# A Minibinder at the Surface of a MarR Regulator

Let us begin with a tyrosine. It stood on one of the target's helices, a broad aromatic ring among a glycine, a lysine and a pair of asparagines. The protein carrying it was a bacterial EPS-associated MarR family transcriptional regulator, and the design facing it was a helical minibinder of 69 residues.

The target sequence: MSSLYEESHLKVLRLLESNPQLSQRELAEALGVSVGKVNYCLNALIDKGLVKIQNFRNNKNKRVYAYLLTPKGIAEKAEMTVQFLQRKMVEYELLREEIERLRLEIDDPNTIIENN

The starting design: SEDEAEVMDDLEDVFVEVVEARRRGELPGSEYGRMMLAIKETAKGADDYDAKYAELFDLALARLRAAKQ

Structure prediction before any mutation:
């Protein structure tokens, strides 16, 4: 079974790669999860050295933060993407087989196809 | 309220404070920062600590927003 942990980390890394200035509240909204879940994921990614915080001041002297992927984070994202794709390809094939069984049931309600 | 909105806008500042303080081996200076550190330590004792962390954080945040009313 894939870990919910790995999928959450990949989703955060993907969002940050495209949108490094997203706040924790904005990340939570985009992912459909609580702020606490995002806070946990972000802490874990920073502790692993996959994400770093960059801060600076804008022209109004207000602090602005970005969550940037490190080189290790970019490499880890690539590996996680391959693994995620492989799982999705298996799920696609299983779904394709289920659809075919349903089509046969519609054509002949007496047909029963064993799922091995 | 203005006070509730200001607290929510500061979440990023508090998070950055906590991360920077940990790198220096220091305790965070703010009540929110110390609360975040305590939640992390408490969750480490749970069977499913990533779920426990998120639960405690959301509860603490909800309680603090309610107290500002």
């Amino acid at each position: 079974m894939s870990s919910l942990y790995e999928e959450s980390h990949l989703k955060v890394l993907r969002l940050l790669e495209s949108n490094p200035q997203l706040s924790q509240r904005e990340l939570a909204e985009a992912l459909g999860v609580s702020v606490g879940k995002v806070n946990y994921c972000l802490n874990a990614l920073i502790d692993k050295g996959l994400v770093k915080i960059q801060n600076f001041r804008n022209n109004k002297n207000k602090r602005v933060y970005a969550y940037l992927l490190t080189p290790k984070g970019i490499a880890e994202k690539a590996e996680m993407t391959v693994q995620f794709l492989q799982r999705k390809m298996v799920e696609y094939e299983l779904l394709r087989e289920e659809i075919e069984r349903l089509r046969l049931e519609i054509d002949d309600p007496n047909t029963i196809i064993e799922n091995n | 309220s203005e006070d509730e909105a200001e607290v929510m806008d500061d979440l990023e500042d508090v998070f950055v404070e906590v991360v920077e303080a940990r790198r220096r081996g220091e305790l965070p200076g703010s009540e929110y920062g110390r609360m975040m550190l305590a939640i992390k330590e408490t969750a480490k004792g749970a069977d499913d600590y990533d779920a426990k962390y998120a639960e405690l954080f959301d509860l603490a945040l909800a309680r603090l927003r309610a107290a500002k009313q």

Every structure and binding effect here came from computation, not from measurement.

At the outset, the binder's helix 3 lay along the target from Ser34 to Asn43, a stretch that included our tyrosine, Tyr40. Helix 1 reached from the target's Gln24 and Arg25 across Tyr65 and Tyr67 to the nonpolar Leu42, Ile46 and Ile53. A script chose the replacements, and each variant was built from and compared with the best design so far, which I will call the reference.

## Helix 3 and the charged rim

We start with E55A, on helix 3, which ranked far worse than the starting design. The binder's Glu55 had made no lasting contact with the target, yet with alanine there the model could not place the binder reliably. The contacts did not explain this result.

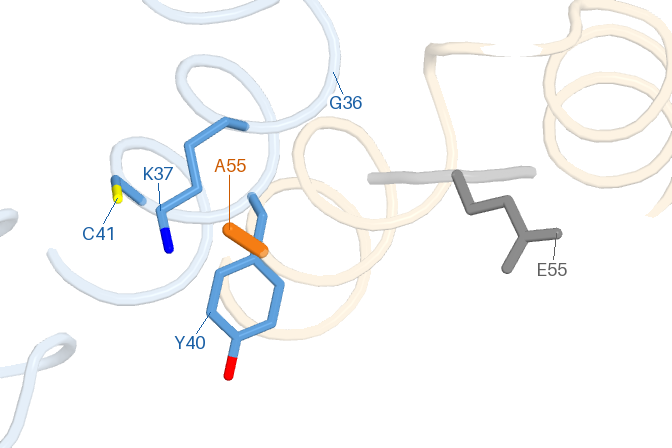
E55A laid onto the earlier pose, with the old side chain in gray, the new one in orange, and the target's Gly36, Lys37, Tyr40 and Cys41 in blue. Each close-up shows one of several predicted models, with close polar atoms joined by dashes; the text goes by what most predictions agree on, which may be fewer bonds.

With D50V, earlier on the same helix, predicted binding was far weaker. The binder's Asp50 had rested against the target's Tyr40, whereas the valine variant had no dependable position. A nonpolar group might seem a natural partner for a ring, but valine branches close to the backbone and may have fitted this helical site poorly.

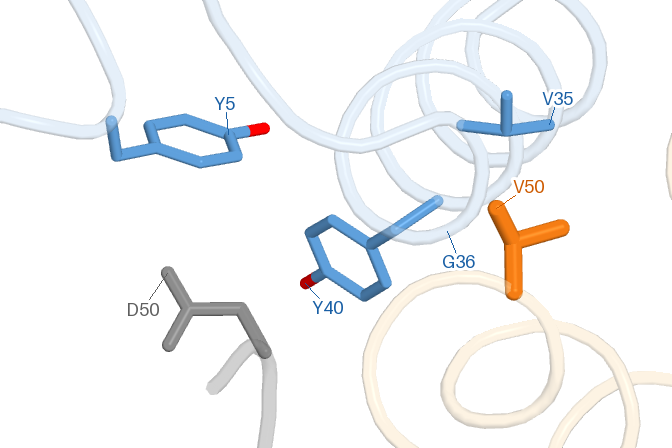
D50V overlaid on the earlier pose, with the target's Tyr5, Val35, Gly36 and Tyr40.

Over on helix 1, R22Y had a strongly negative predicted effect. The binder's Arg22 had formed a salt bridge with the target's Asp47, and no convincing complex emerged with tyrosine. A neutral ring cannot supply that positive charge, so losing the pairing was the likely cause.

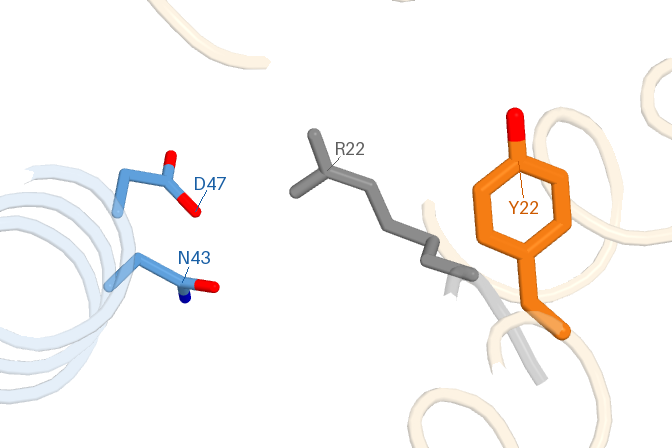
R22Y laid onto the earlier pose beside the target's Asn43 and Asp47.

Y49D, back on helix 3, made the design far less likely to bind, by the model. The binder's Tyr49 had leaned on the target's Tyr40, and with aspartate the placement became uncertain. A short, charged side chain presumably could not replace the surface that one aromatic ring offered another.

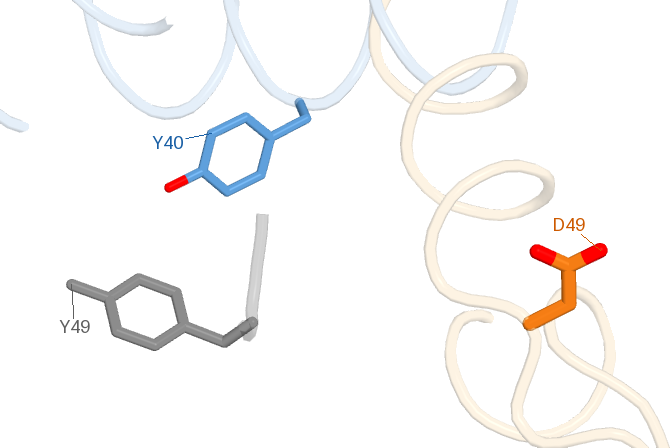
Y49D superimposed on the earlier pose next to the target's Tyr40.

## Polar contacts and close approaches

Now consider E12A, in helix 1, where the modelled interface deteriorated sharply. The binder's Glu12 had nestled among the target's Ser23, Gln24, Tyr65 and Tyr67, hydrogen bonding to Tyr67 and to Gln24, including its backbone. Alanine's methyl group can make none of those bonds, which probably explained why the variant found no trustworthy pose.

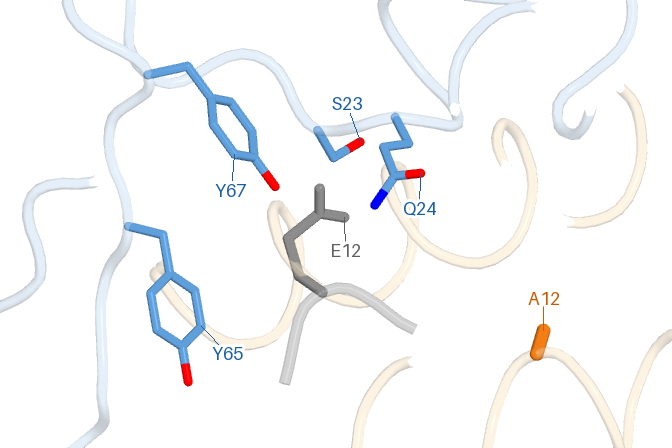
E12A laid onto the earlier pose among the target's Ser23, Gln24, Tyr65 and Tyr67.

A54S, on helix 3, left the ranking about the same. The binder's Ala54 had sat against the target's Gly36 and Lys37, and serine only grazed them. Meanwhile the binder's Asp50 gained packing and a salt bridge with Lys37, perhaps offsetting the looser fit. The replacement was not kept.

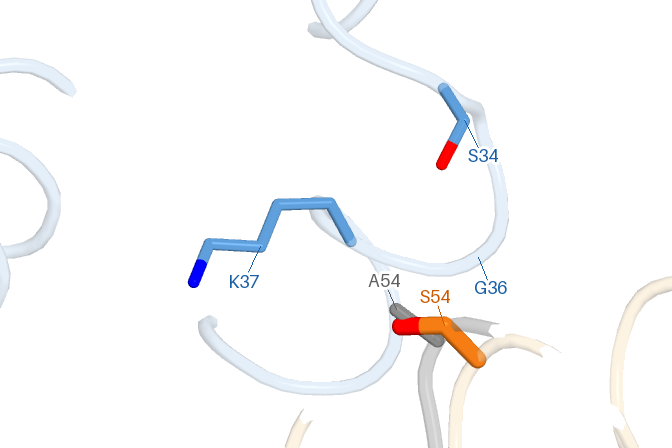
A54S with the target's Ser34, Gly36 and Lys37.

Returning to position 12, E12K ranked far worse. Glutamate's hydrogen bonds to the target's Gln24 and Tyr67 gave way to a complex the model could not resolve. Lysine has length, but it is positive and donates hydrogen bonds where glutamate accepts them. Together with the alanine result, this suggested that the site needed the carboxylate itself.

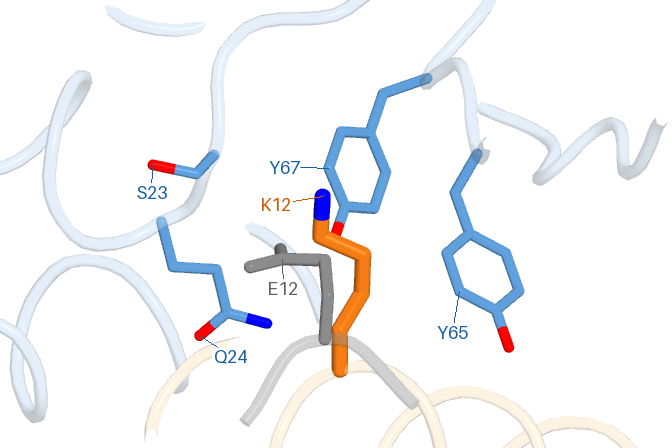
E12K with the target's Ser23, Gln24, Tyr65 and Tyr67.

Further along helix 1, the predicted effect of E20H was roughly neutral. The binder's Glu20 had no consistent partner, and histidine merely brushed the target's Asn55, so there seemed little to gain or lose. The starting design remained the reference.

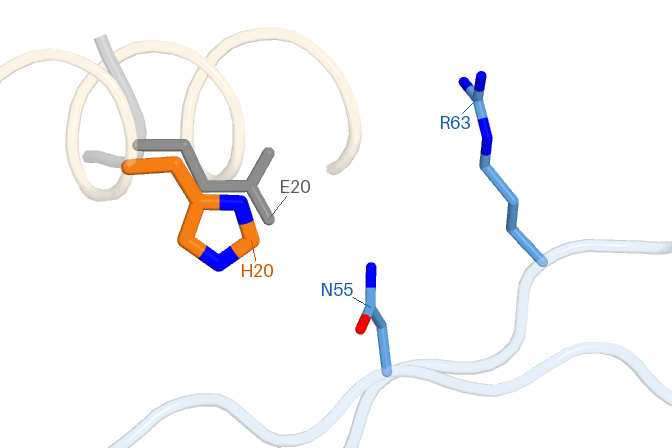
E20H near the target's Asn55 and Arg63.

## Opposite the target's Arg25

M8I, early in helix 1, made predicted binding much weaker. The binder's Met8 had lain against the target's Arg25, while the isoleucine variant could not be placed with confidence. Both residues are nonpolar, so shape may have mattered: methionine is slender and flexible, whereas isoleucine is bulky near the backbone.

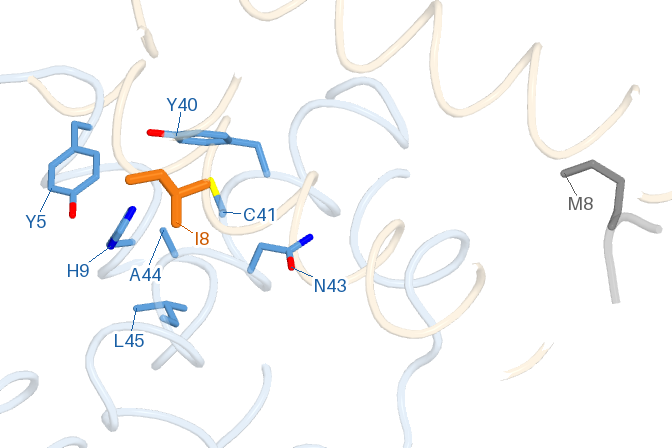
M8I overlaid on the earlier pose, with target residues including Tyr5, His9, Tyr40 and Asn43.

At the same position, M8D ranked better and became the reference. Aspartate kept the packing against the target's Arg25 and added a salt bridge to it. Elsewhere, the binder's Asp9 gained a salt bridge with the target's Lys62, and its Leu11 met the target's Gln24. My reading is that methionine had offered the arginine a surface, while aspartate also answered its charge.

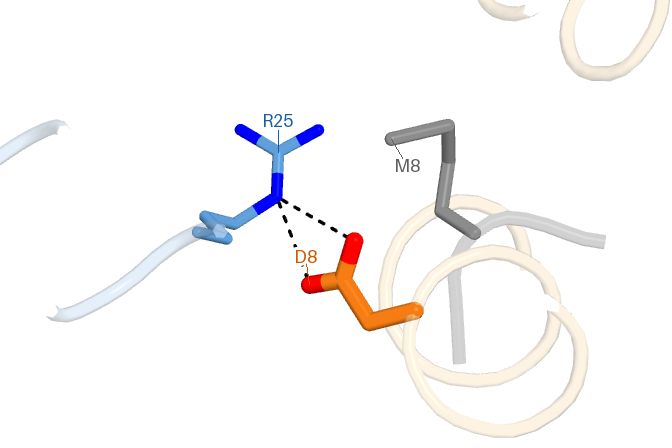
M8D facing the target's Arg25.

## Along the target's Ser34 to Asn43

With Asp8 carried forward, F57W on helix 3 ranked worse. The binder's Phe57 had covered the target's Val35, Gly36 and Asn39. Tryptophan kept those contacts and added a hydrogen bond to Asn39, but the binder's Leu11 lost touch with the target's Gln24. The larger ring may have nudged the binder aside, at a cost the new bond did not repay.

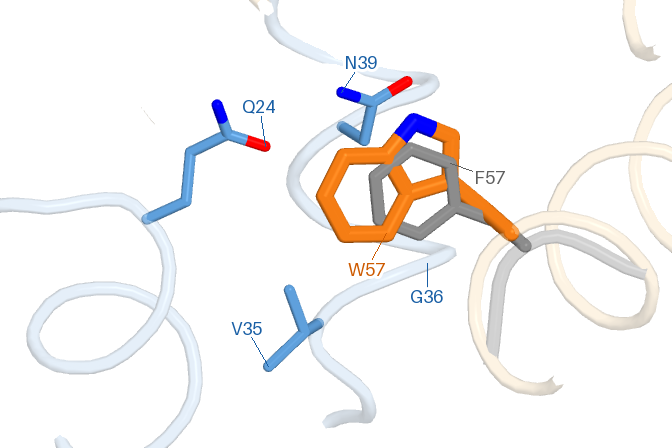
F57W with the target's Gln24, Val35, Gly36 and Asn39.

One turn back, Y53A caused the modelled interface to deteriorate severely. The binder's Tyr53 had pressed against the target's Asn39 and Tyr40 and hydrogen bonded to Asn39 and Asn43. Alanine removed ring and hydroxyl together, a plausible reason why no reliable arrangement remained.

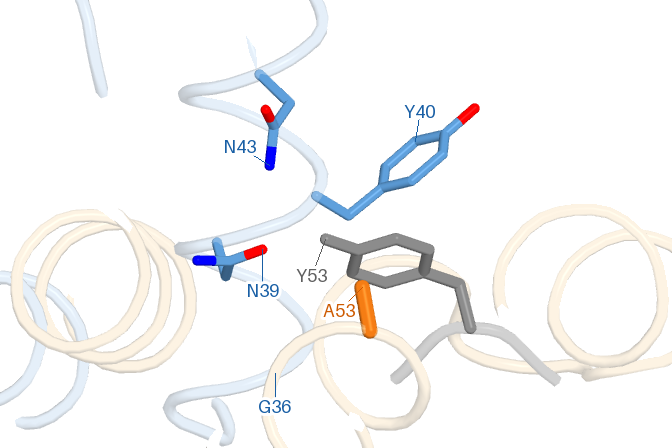
Y53A laid onto the earlier pose, with the target's Gly36, Asn39, Tyr40 and Asn43.

By the model, the F57K variant was far less likely to bind. Where the binder's phenylalanine had lain over the target's Val35, Gly36 and Asn39, lysine gave no clear binding mode. Glycine leaves a shallow, open patch on a helix, and this one apparently suited a modest flat ring better than a larger ring or a flexible, charged chain.

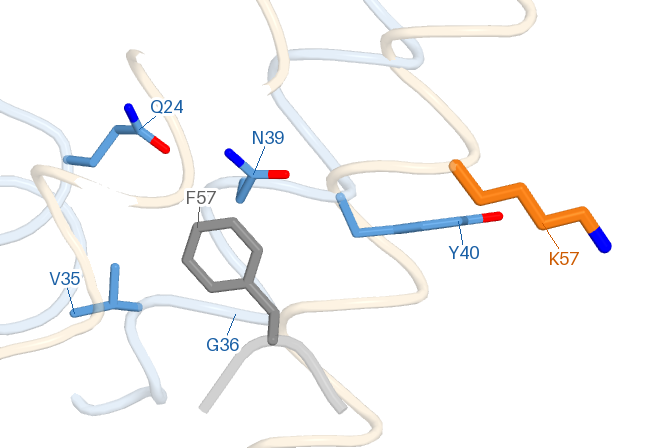
F57K superimposed on the earlier pose, with the target's Gln24, Val35, Gly36, Asn39 and Tyr40.

Next door, the predicted effect of D58S was strongly negative. The binder's Asp58 had hydrogen bonded to the target's Ser34 and to the backbone of Gly36, and the serine variant had no settled pose. The beginning of a helix, as here in the target, exposes backbone amides that favor a negative partner. Serine was probably too short, and it lacked the charge.

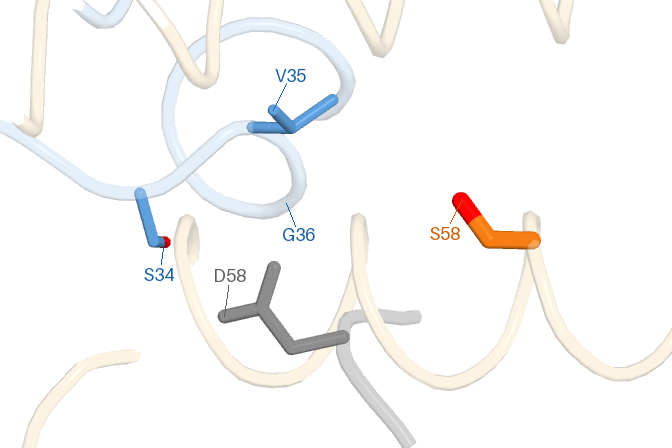
D58S overlaid on the earlier pose beside the target's Ser34, Val35 and Gly36.

## Beside the target's Lys62 and Arg63

D9K reversed a charge on helix 1, and predicted binding was stronger. The binder's Asp9 had packed against the target's Lys62 and formed a salt bridge with it, whereas lysine only skimmed the target's Arg63. Those contacts did not account for the gain, a reminder that a modelled salt bridge need not be worth keeping. Lys9 joined Asp8 in the reference.

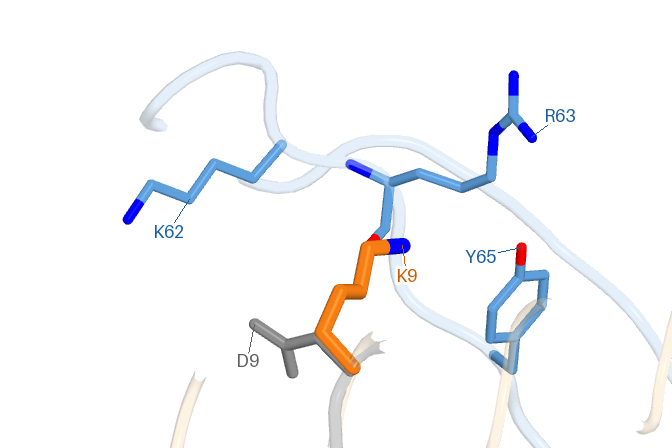
D9K with the target's Lys62, Arg63 and Tyr65.

## Around the target's Tyr40

With A46P, at the start of helix 3, the modelled interface improved greatly, and this variant became the reference. The binder's Ala46 had made no steady contact, but proline settled against the target's Tyr40 and the pose shifted. The binder's Ala5, Phe15 and Lys40 gained packing against the target's Arg25, Asn39 and Asn43, respectively. The target's Gln24 lost its packing with Leu11 and Phe15 and its side-chain hydrogen bond with Glu12, although the backbone bond survived.

Notice how the roles on helix 3 were handed along. The binder's Tyr49 now hydrogen bonded to the target's Asn39 and Asn43, as Tyr53 once had. Tyr53 took over the patch formerly under Phe57, and Asp50 replaced Asp58 at the target's Ser34. Proline is well tolerated at the start of a helix, and its rigid ring, lying on Tyr40, may have favored this new alignment.

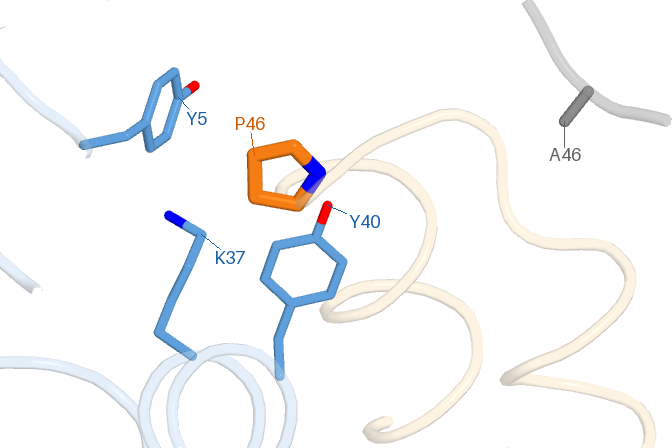
A46P with the old binder laid onto the new pose, showing the target's Tyr5, Lys37 and Tyr40.

Y53P, deeper in helix 3, ranked far worse and was not kept. In the shifted pose the binder's Tyr53 had covered the target's Val35, Gly36 and Asn39, and with proline no credible complex was found. As with alanine earlier, losing the aromatic ring probably hurt, and a proline this far into a helix may also have disrupted its backbone hydrogen bonds.

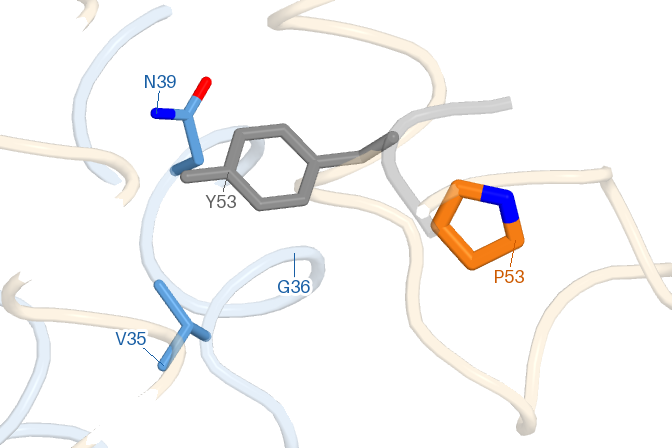
Y53P laid onto the earlier pose, with the target's Val35, Gly36 and Asn39.

## The interface as a whole

The best design combined M8D, D9K and A46P. It ranked far better than the start, and its interface was predicted with confidence.

Its sequence: SEDEAEVDKDLEDVFVEVVEARRRGELPGSEYGRMMLAIKETAKGPDDYDAKYAELFDLALARLRAAKQ

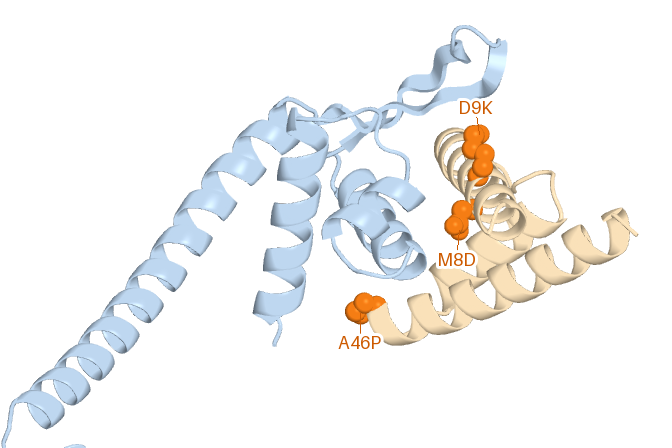
The whole final complex, with the target in pale blue, the binder in pale orange, and the side chains changed by M8D, D9K and A46P as orange spheres.

So what did this target want? On helix 1, the predictions favored aspartate at position 8, facing the target's Arg25, and glutamate at 12, bonding to Tyr67 and the Gln24 backbone. They preferred arginine to tyrosine at 22, opposite the target's Asp47, and lysine to aspartate at 9, for unclear reasons. The binder's Phe15, Val16 and Val19 covered the nonpolar patch around the target's Ile46 and Ile53, though no variant tested them.

On helix 3, the predictions favored proline at 46 and tyrosine at 49 against the target's Tyr40, aspartate at 50 near Ser34, and an aromatic ring at 53 over Val35 and Gly36. The binder's Phe57 and Asp58 mattered in the earlier pose but left the interface after the shift. In both poses, then, the target's Gly36 lay under a ring and its Ser34 met an aspartate.

The predictions argued against removing or reversing the charge at binder position 12, putting isoleucine at 8 or valine at 50, and trading interface rings for small or charged residues or a mid-helix proline. In the earlier pose they also disfavored tryptophan at 57 and alanine at 55. What they favored overall was a binder that laid rings along the helix bearing Tyr40 and met Arg25 and Asp47 with opposite charges.